How can an antibody grip a surface where charged groups sit right beside greasy ones? That was the problem posed by this site on a bacterial uridine kinase, where aspartates, lysines and an arginine lay among leucines and isoleucines. Covering hydrocarbon generally pays, but covering a charge without giving it a partner is costly.

The target sequence was: MDIDSKTIVLVEGMLLFKNELNQYFDYKVFLDVSGTEILKRGKQRDVPKFGLGILQKYRERYIPVYHRYLEIDKPITSAHMVIDNNNIEDPIILKK

The starting antibody Fv was: VH: EVQLVESGGGLVQPGKSLKLSCEASGFNLSYYDMHWVRQAPGRGLESVAYIVRLGYRIKYADAVKGRFTVSRDNAKNLLFLQMNILKSEDTAMYYCARDEGAFDYWGQGTMVTVSS VL: DIQMTQSPSSLPASLGDRVTINCQASQDIDTLTNWYQQKPGKAPKLLIYYLAFLEDGVPSRFSGSGSGRDSSFTISSLESEDIGSYYCQQNYNFRATFGPGTKLEIK

A model of the two together, with the target as the first chain:
Amino acid sequence: MDIDSKTIVLVEGMLLFKNELNQYFDYKVFLDVSGTEILKRGKQRDVPKFGLGILQKYRERYIPVYHRYLEIDKPITSAHMVIDNNNIEDPIILKK
Amino acid sequence: EVQLVESGGGLVQPGKSLKLSCEASGFNLSYYDMHWVRQAPGRGLESVAYIVRLGYRIKYADAVKGRFTVSRDNAKNLLFLQMNILKSEDTAMYYCARDEGAFDYWGQGTMVTVSS
Amino acid sequence: DIQMTQSPSSLPASLGDRVTINCQASQDIDTLTNWYQQKPGKAPKLLIYYLAFLEDGVPSRFSGSGSGRDSSFTISSLESEDIGSYYCQQNYNFRATFGPGTKLEIK
């Protein structure tokens, strides 16, 4: 793939708004979800693999880590677009 | 350390309005979905309003839809319930509750009595 | 709304008894049921979250289990401080609903 000044490169992932990466993006979209939706999606994905016990880690670790990310790295403030993604079939643009 | 404190309850006549407040302390309200839950005297629990952490998704119980409006001011750590066209069946203790998949913190409640 | 049913509605029991309260959802909620205790004049208190996990500070005599639409809550040996009302809850699709409650009484 040839990349020049006219090429659009899409990068997606978790924690991309951390300081060491944030400065390299020209346009940033943050997909916001509630802790309850994180739990629901995590249950569907991880309980078949790891058993019901993984849900305790969601409450005690994964969701608190997400909250700290919101607090420290401020992706909602830094993003050019914020989307409420609590219903994947009906996203809501919160900031454009 | 985590606290939720409701206020604004009281005695009102049918057809009138009342606005409840819930003040959060010890945590950042903007991280959590919130509910208003009511309990009529001697009765069970009913969640009447839900609002997502950033305020853009809202759900109501059928019994209050069109009459109640939930809102939040995350900068002030406040949750509100505007209750219009109050009926005698709205008489209940009203709690705010923090949602983390389960309701792990509740306020003490504020009593709303709708009576002639 | 997903309806939650709960049985029994009233549960007279003796100290030291093993007691069980049953809860059923009107559709499959993957048994992510929460359980609350309410003492007279007090706000509800979370006891069991996500089907089977004890909230911090909750005695180990309390437990939860279930599968599909069904869940149950058990007190292995009833103590006098356990008197009160118990509610199951589902919190699926952002519209939480509660069971009608079980009043636990000493007979």

Every structure and every effect on binding here came from computation, not experiment. HC and LC mark the antibody's heavy and light chains, residues without either label belong to the target, and numbering runs sequentially along each chain. Each variant was built on the best design so far, the parent sequence, and compared with it.

## Variant 1

We began with two swaps, E to S at HC position 100 and Y to R at LC position 49. The pair was predicted to bind far more weakly and was dropped. HC E100 had only grazed the target, while the framework residue LC Y49 had rested against R59. The variant had no reliable modelled placement, so repulsion between two arginines was only a possible explanation.

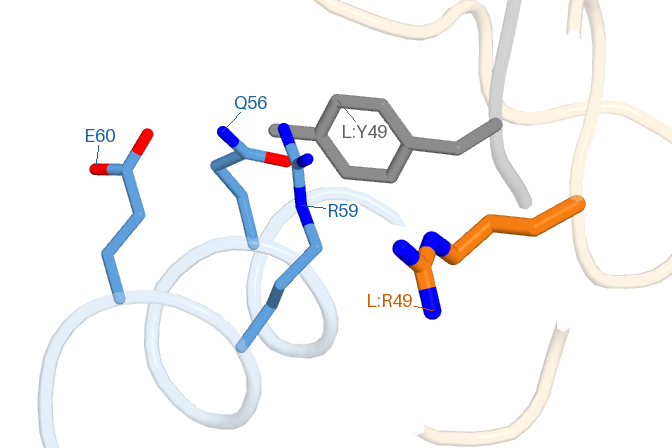
Y to R at LC position 49 near Q56, R59 and E60, with the old side chain gray, the new one orange and target residues blue. Each close-up shows one of several predicted models, with close polar atoms joined by dashes; the text goes by what most predictions agree on, which may be fewer bonds.

## Variant 2

A single swap, Y to I at HC position 56, was predicted to stabilize the complex. In this CDR-H2 position, tyrosine had lain against L94, whereas isoleucine also reached D84 and I92. A compact, branched side chain apparently fitted these target strands better, and it joined the parent sequence.

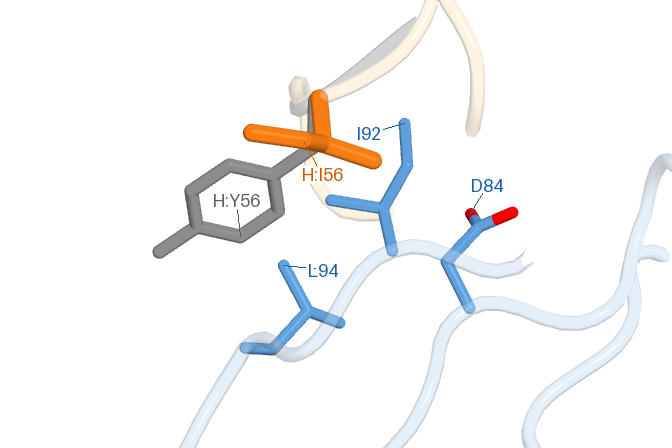
Y to I at HC position 56, with D84, I92 and L94.

## Variant 3

Next came I to L at HC position 56, E to R at HC position 100, N to Y at LC position 91 and F to L at LC position 94. The calculation strongly disfavored the set. It put at risk the fit of HC I56 against the strands, HC E100 against I63, and LC F94 against E37 and N86. No trustworthy structure emerged to show which mattered, and the parent sequence stood.

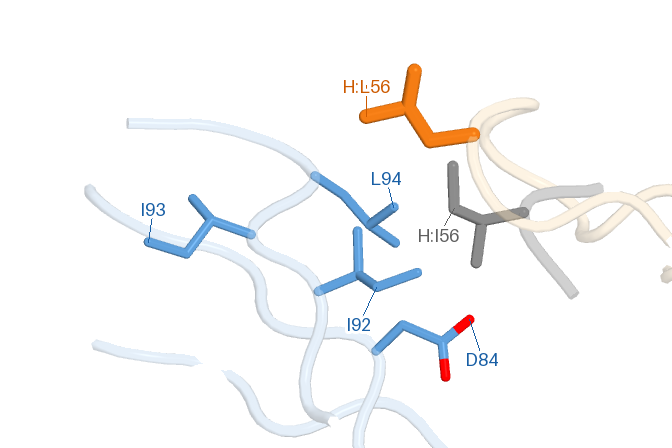
I to L at HC position 56, beside D84, I92 and L94.

## Variant 4

The HC took N to K at position 28, L to H at 54, R to Y at 57 and D to N at 104. Together they were predicted to be very harmful, and none was kept. HC R57 had formed salt bridges with D84 and D90, and HC D104 with R59. Neutral replacements could not preserve those pairings, a plausible cost, though the new binding geometry was uncertain.

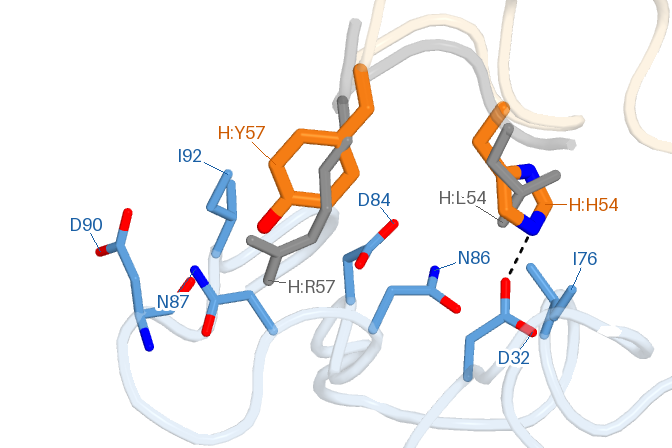
R to Y at HC position 57 and L to H at HC position 54, near D32, D84 and D90.

## Variant 5

Y to E at HC position 31 and R to L at HC position 53 were predicted to destabilize the complex greatly, and were discarded. HC Y31 had leaned on H67 and L70 and hydrogen-bonded to E71, while HC R53 had paired with D32. The variant could not be placed with confidence, but an acid near E71 and the loss of D32's partner were both suspects.

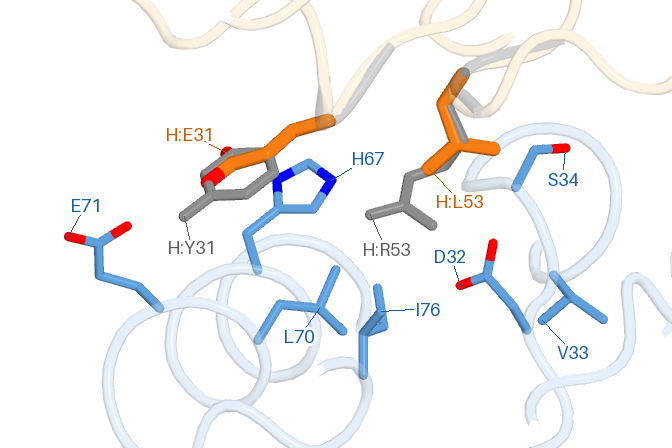
Y to E at HC position 31 and R to L at HC position 53, overlaid on the parent's pose near D32, H67 and E71.

## Variant 6

E to I at HC position 100 was predicted to be harmless, but no improvement. This CDR-H3 residue traded contact with I63 for contact with R59, suggesting that its negative charge was dispensable. The parent sequence kept its glutamate.

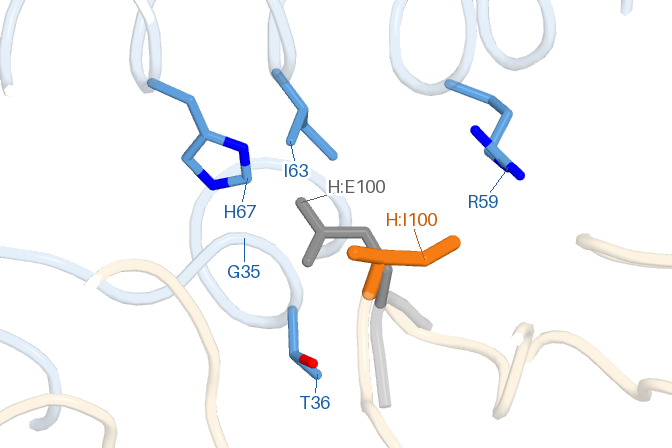
E to I at HC position 100, with R59, I63 and H67.

## Variant 7

Here the HC received V to T at position 52, R to K at 53 and I to R at 56, alongside T to D at LC position 31. This variant was predicted to bind much more weakly and was set aside. HC K53 kept the salt bridge to D32, and LC D31 added one to K43. However, HC R56 gave up isoleucine's contact with D84, and hydrogen bonds from HC Y31 to H67 and HC D33 to S34 disappeared. The extra ion pair evidently did not compensate.

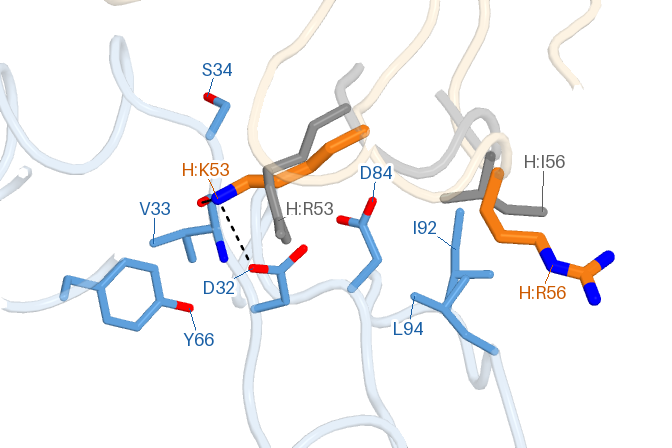
R to K at HC position 53 and I to R at HC position 56, near D32, D84, I92 and L94.

## Variant 8

R to K at HC position 53 returned, now with Y to H at LC position 92. The calculation favored this pair, and both entered the parent sequence. Lysine held arginine's salt bridge to D32 and added a hydrogen bond to the V33 backbone. The histidine only brushed K40, where tyrosine had nestled, and LC D30 lost its bridge to K43. The shorter cation may have fitted better, but neither swap was tested alone.

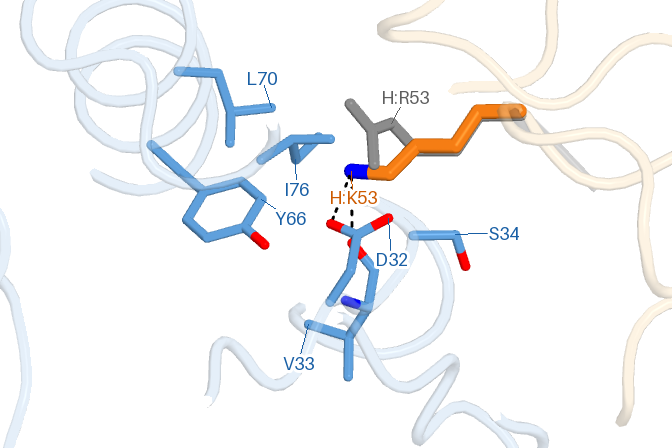
R to K at HC position 53, beside D32, V33 and S34.

## Variant 9

L to M at HC position 54 and Y to W at LC position 50 left predicted binding about the same. Methionine touched L94 just as leucine had. Tryptophan retained tyrosine's contacts with L39, L55 and R59 and added Y58, but that wider reach brought no clear benefit. Neither swap was retained.

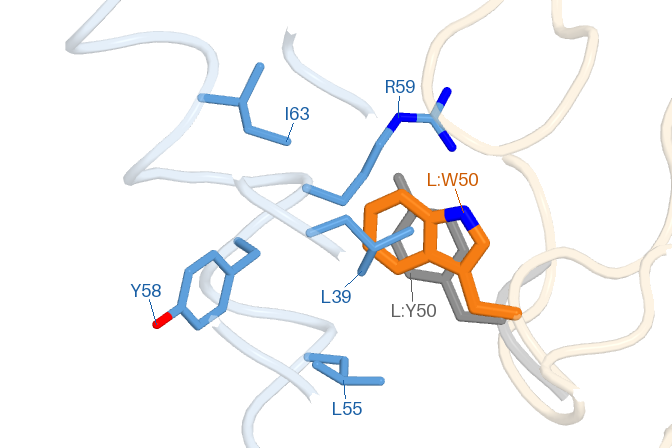
Y to W at LC position 50, with L39, L55, Y58 and R59.

## Variant 10

On its own, K to A at HC position 53 was predicted to be very harmful. Alanine made no lasting contact, giving up both the D32 salt bridge and the V33 hydrogen bond, and hydrogen bonds elsewhere slipped too. This isolated swap argued that the lysine was an anchor, and the parent sequence kept it.

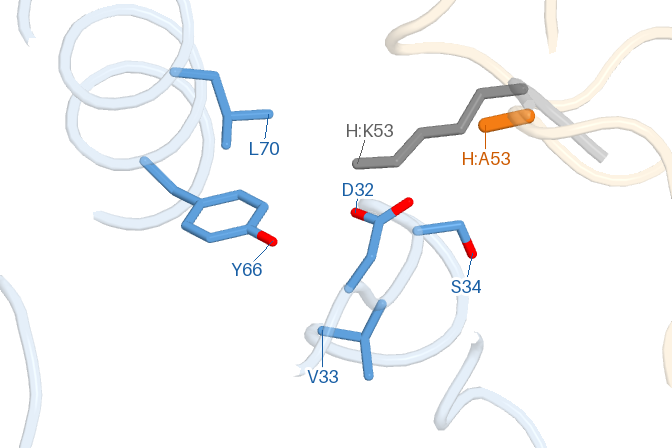
K to A at HC position 53, near D32, V33 and S34.

## Variant 11

Y to F at HC position 31 was neutral in the calculation. The ring still lay against H67, L70 and E71, although the hydrogen bonds to H67 and E71 were gone. Ring packing therefore seemed to matter more than the hydroxyl. Tyrosine stayed.

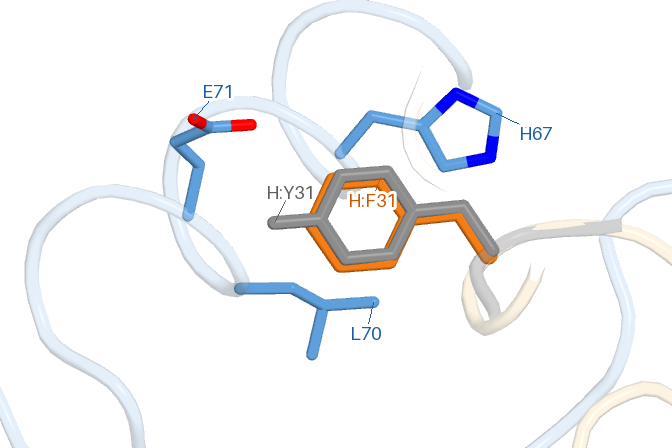
Y to F at HC position 31, with H67, L70 and E71.

## Variant 12

G to P at HC position 101 was predicted to make little difference and was not adopted. Glycine's backbone had hydrogen-bonded to T36. Proline, which lacks an amide hydrogen, instead pressed against G35, T36 and L39, apparently an even trade.

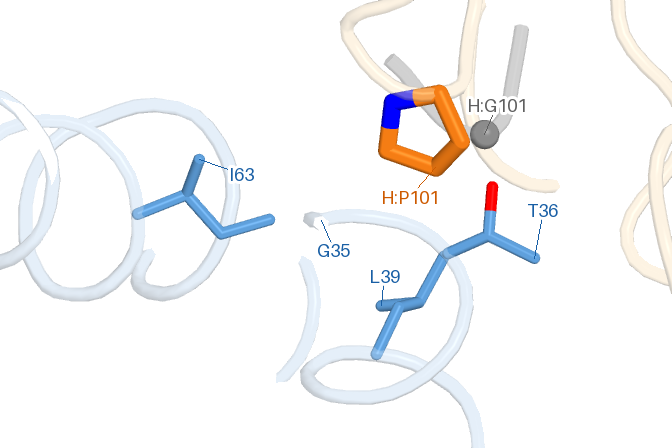
G to P at HC position 101, beside G35, T36 and L39.

## Variant 13

K to I at HC position 53 came with L to F at LC position 32. The combination was predicted to destabilize the complex severely, so the parent sequence remained. Isoleucine could not replace lysine's bonds to D32 and V33, and phenylalanine may have crowded leucine's place among L39, K43 and L55. Without a dependable structure, both explanations stayed tentative.

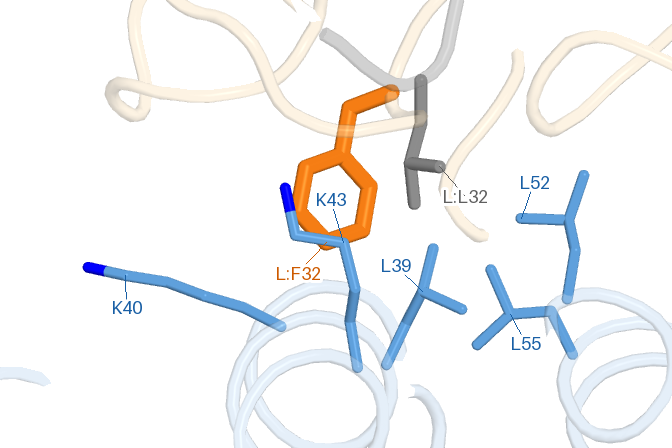
L to F at LC position 32, overlaid on the parent's pose near L39, K43 and L55.

## Variant 14

With D to V at HC position 33 and I to T at HC position 56, the antibody was predicted to bind far more weakly. Valine could not reproduce aspartate's hydrogen bond to S34, and threonine offered less hydrocarbon to I92 and L94. Either loss might have contributed, but no convincing arrangement emerged, and both swaps were dropped.

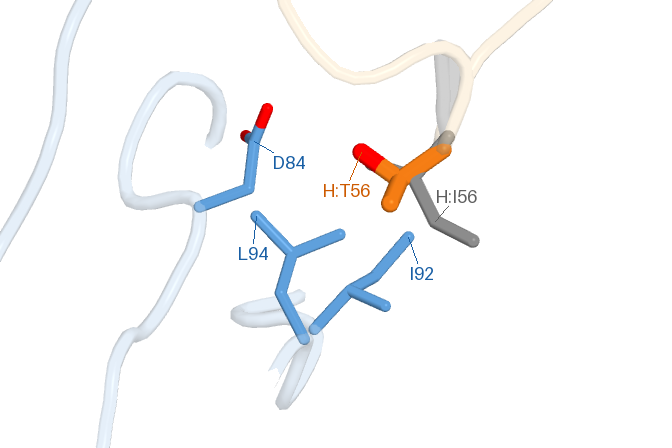
I to T at HC position 56, overlaid on the parent's pose near D84, I92 and L94.

## Variant 15

The HC took E to I at position 100, G to S at 101 and A to L at 102, together with Y to N at LC position 50. This variant was predicted to bind more tightly and became the parent sequence.

HC I100 kept glutamate's contact with R59 and added H67. HC S101 met L39 in place of glycine's bond to T36, and HC L102 reached R59 where alanine had made no steady contact. LC N50 let go of R59 but hydrogen-bonded to the L55 backbone. Hydrocarbon along the arginine's long side chain may have helped. Since HC I100 alone had been neutral in an earlier background, the gain could not be pinned on it, and the other swaps were never isolated.

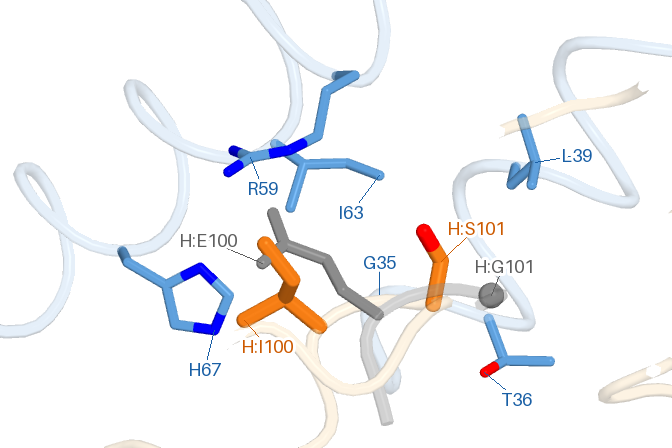
E to I at HC position 100 and G to S at HC position 101, near T36, L39, R59 and H67.

## Variant 16

Y to I at HC position 32 and L to W at LC position 32 were strongly disfavored by the calculation and were not kept. Isoleucine still touched H67, while tryptophan exchanged leucine's contact with L55 for one with K40. CDR-H3 gained hydrogen bonds, but HC I100 lost its packing against R59, as did HC S101 against L39. The bulky ring may have shifted the interface, though either swap could have been responsible.

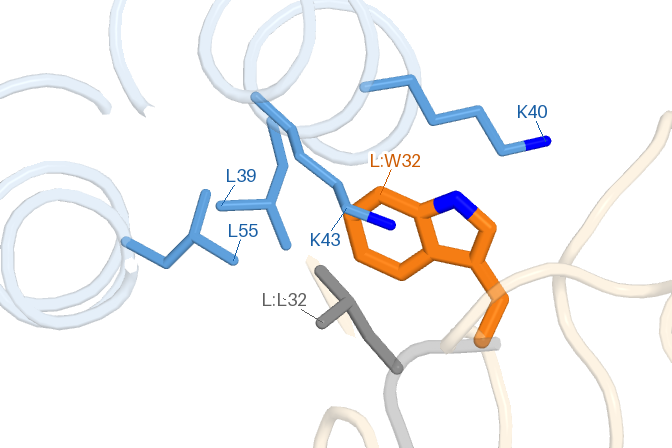
L to W at LC position 32, with L39, K40, K43 and L55.

## What the predictions favored

The best design was variant 15, which also carried the swaps from variants 2 and 8 and was predicted to bind far more tightly than the start.

Its sequence was: VH: EVQLVESGGGLVQPGKSLKLSCEASGFNLSYYDMHWVRQAPGRGLESVAYIVKLGIRIKYADAVKGRFTVSRDNAKNLLFLQMNILKSEDTAMYYCARDISLFDYWGQGTMVTVSS VL: DIQMTQSPSSLPASLGDRVTINCQASQDIDTLTNWYQQKPGKAPKLLIYNLAFLEDGVPSRFSGSGSGRDSSFTISSLESEDIGSYYCQQNHNFRATFGPGTKLEIK

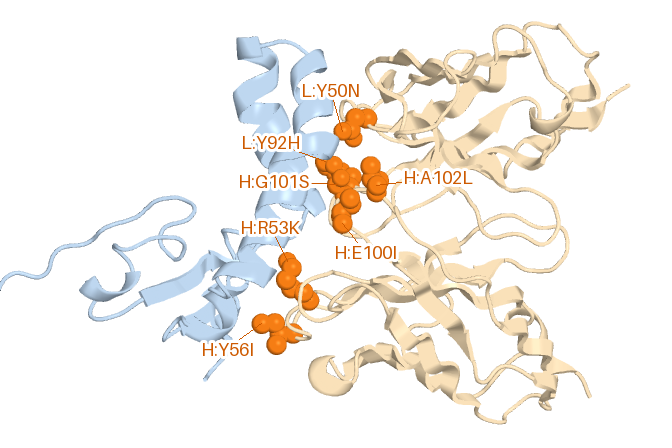
The whole final complex, with the target pale blue, the binder pale orange and side chains that differ from the start as orange spheres.

So what did this target want? The predictions most clearly favored a cation at HC position 53, with lysine engaging D32 and V33, and isoleucine at HC position 56 against I92 and L94. Next door, HC R57 paired with D84, although its contribution was never isolated.

Along the helices, the favored design placed an aromatic ring at HC position 31 against L70 and E71, aliphatic HC I100 and HC L102 against R59, and LC L32 and LC N50 against L39 and L55. The acids LC D30 and LC E55 met K43 and R59.

Above all, the predictions argued against removing the charged side chain at HC position 53. With less certainty, because the swaps came in groups, they also discouraged replacing HC I56, neutralizing HC R57, putting arginine at LC position 49 and installing a large aromatic at LC position 32.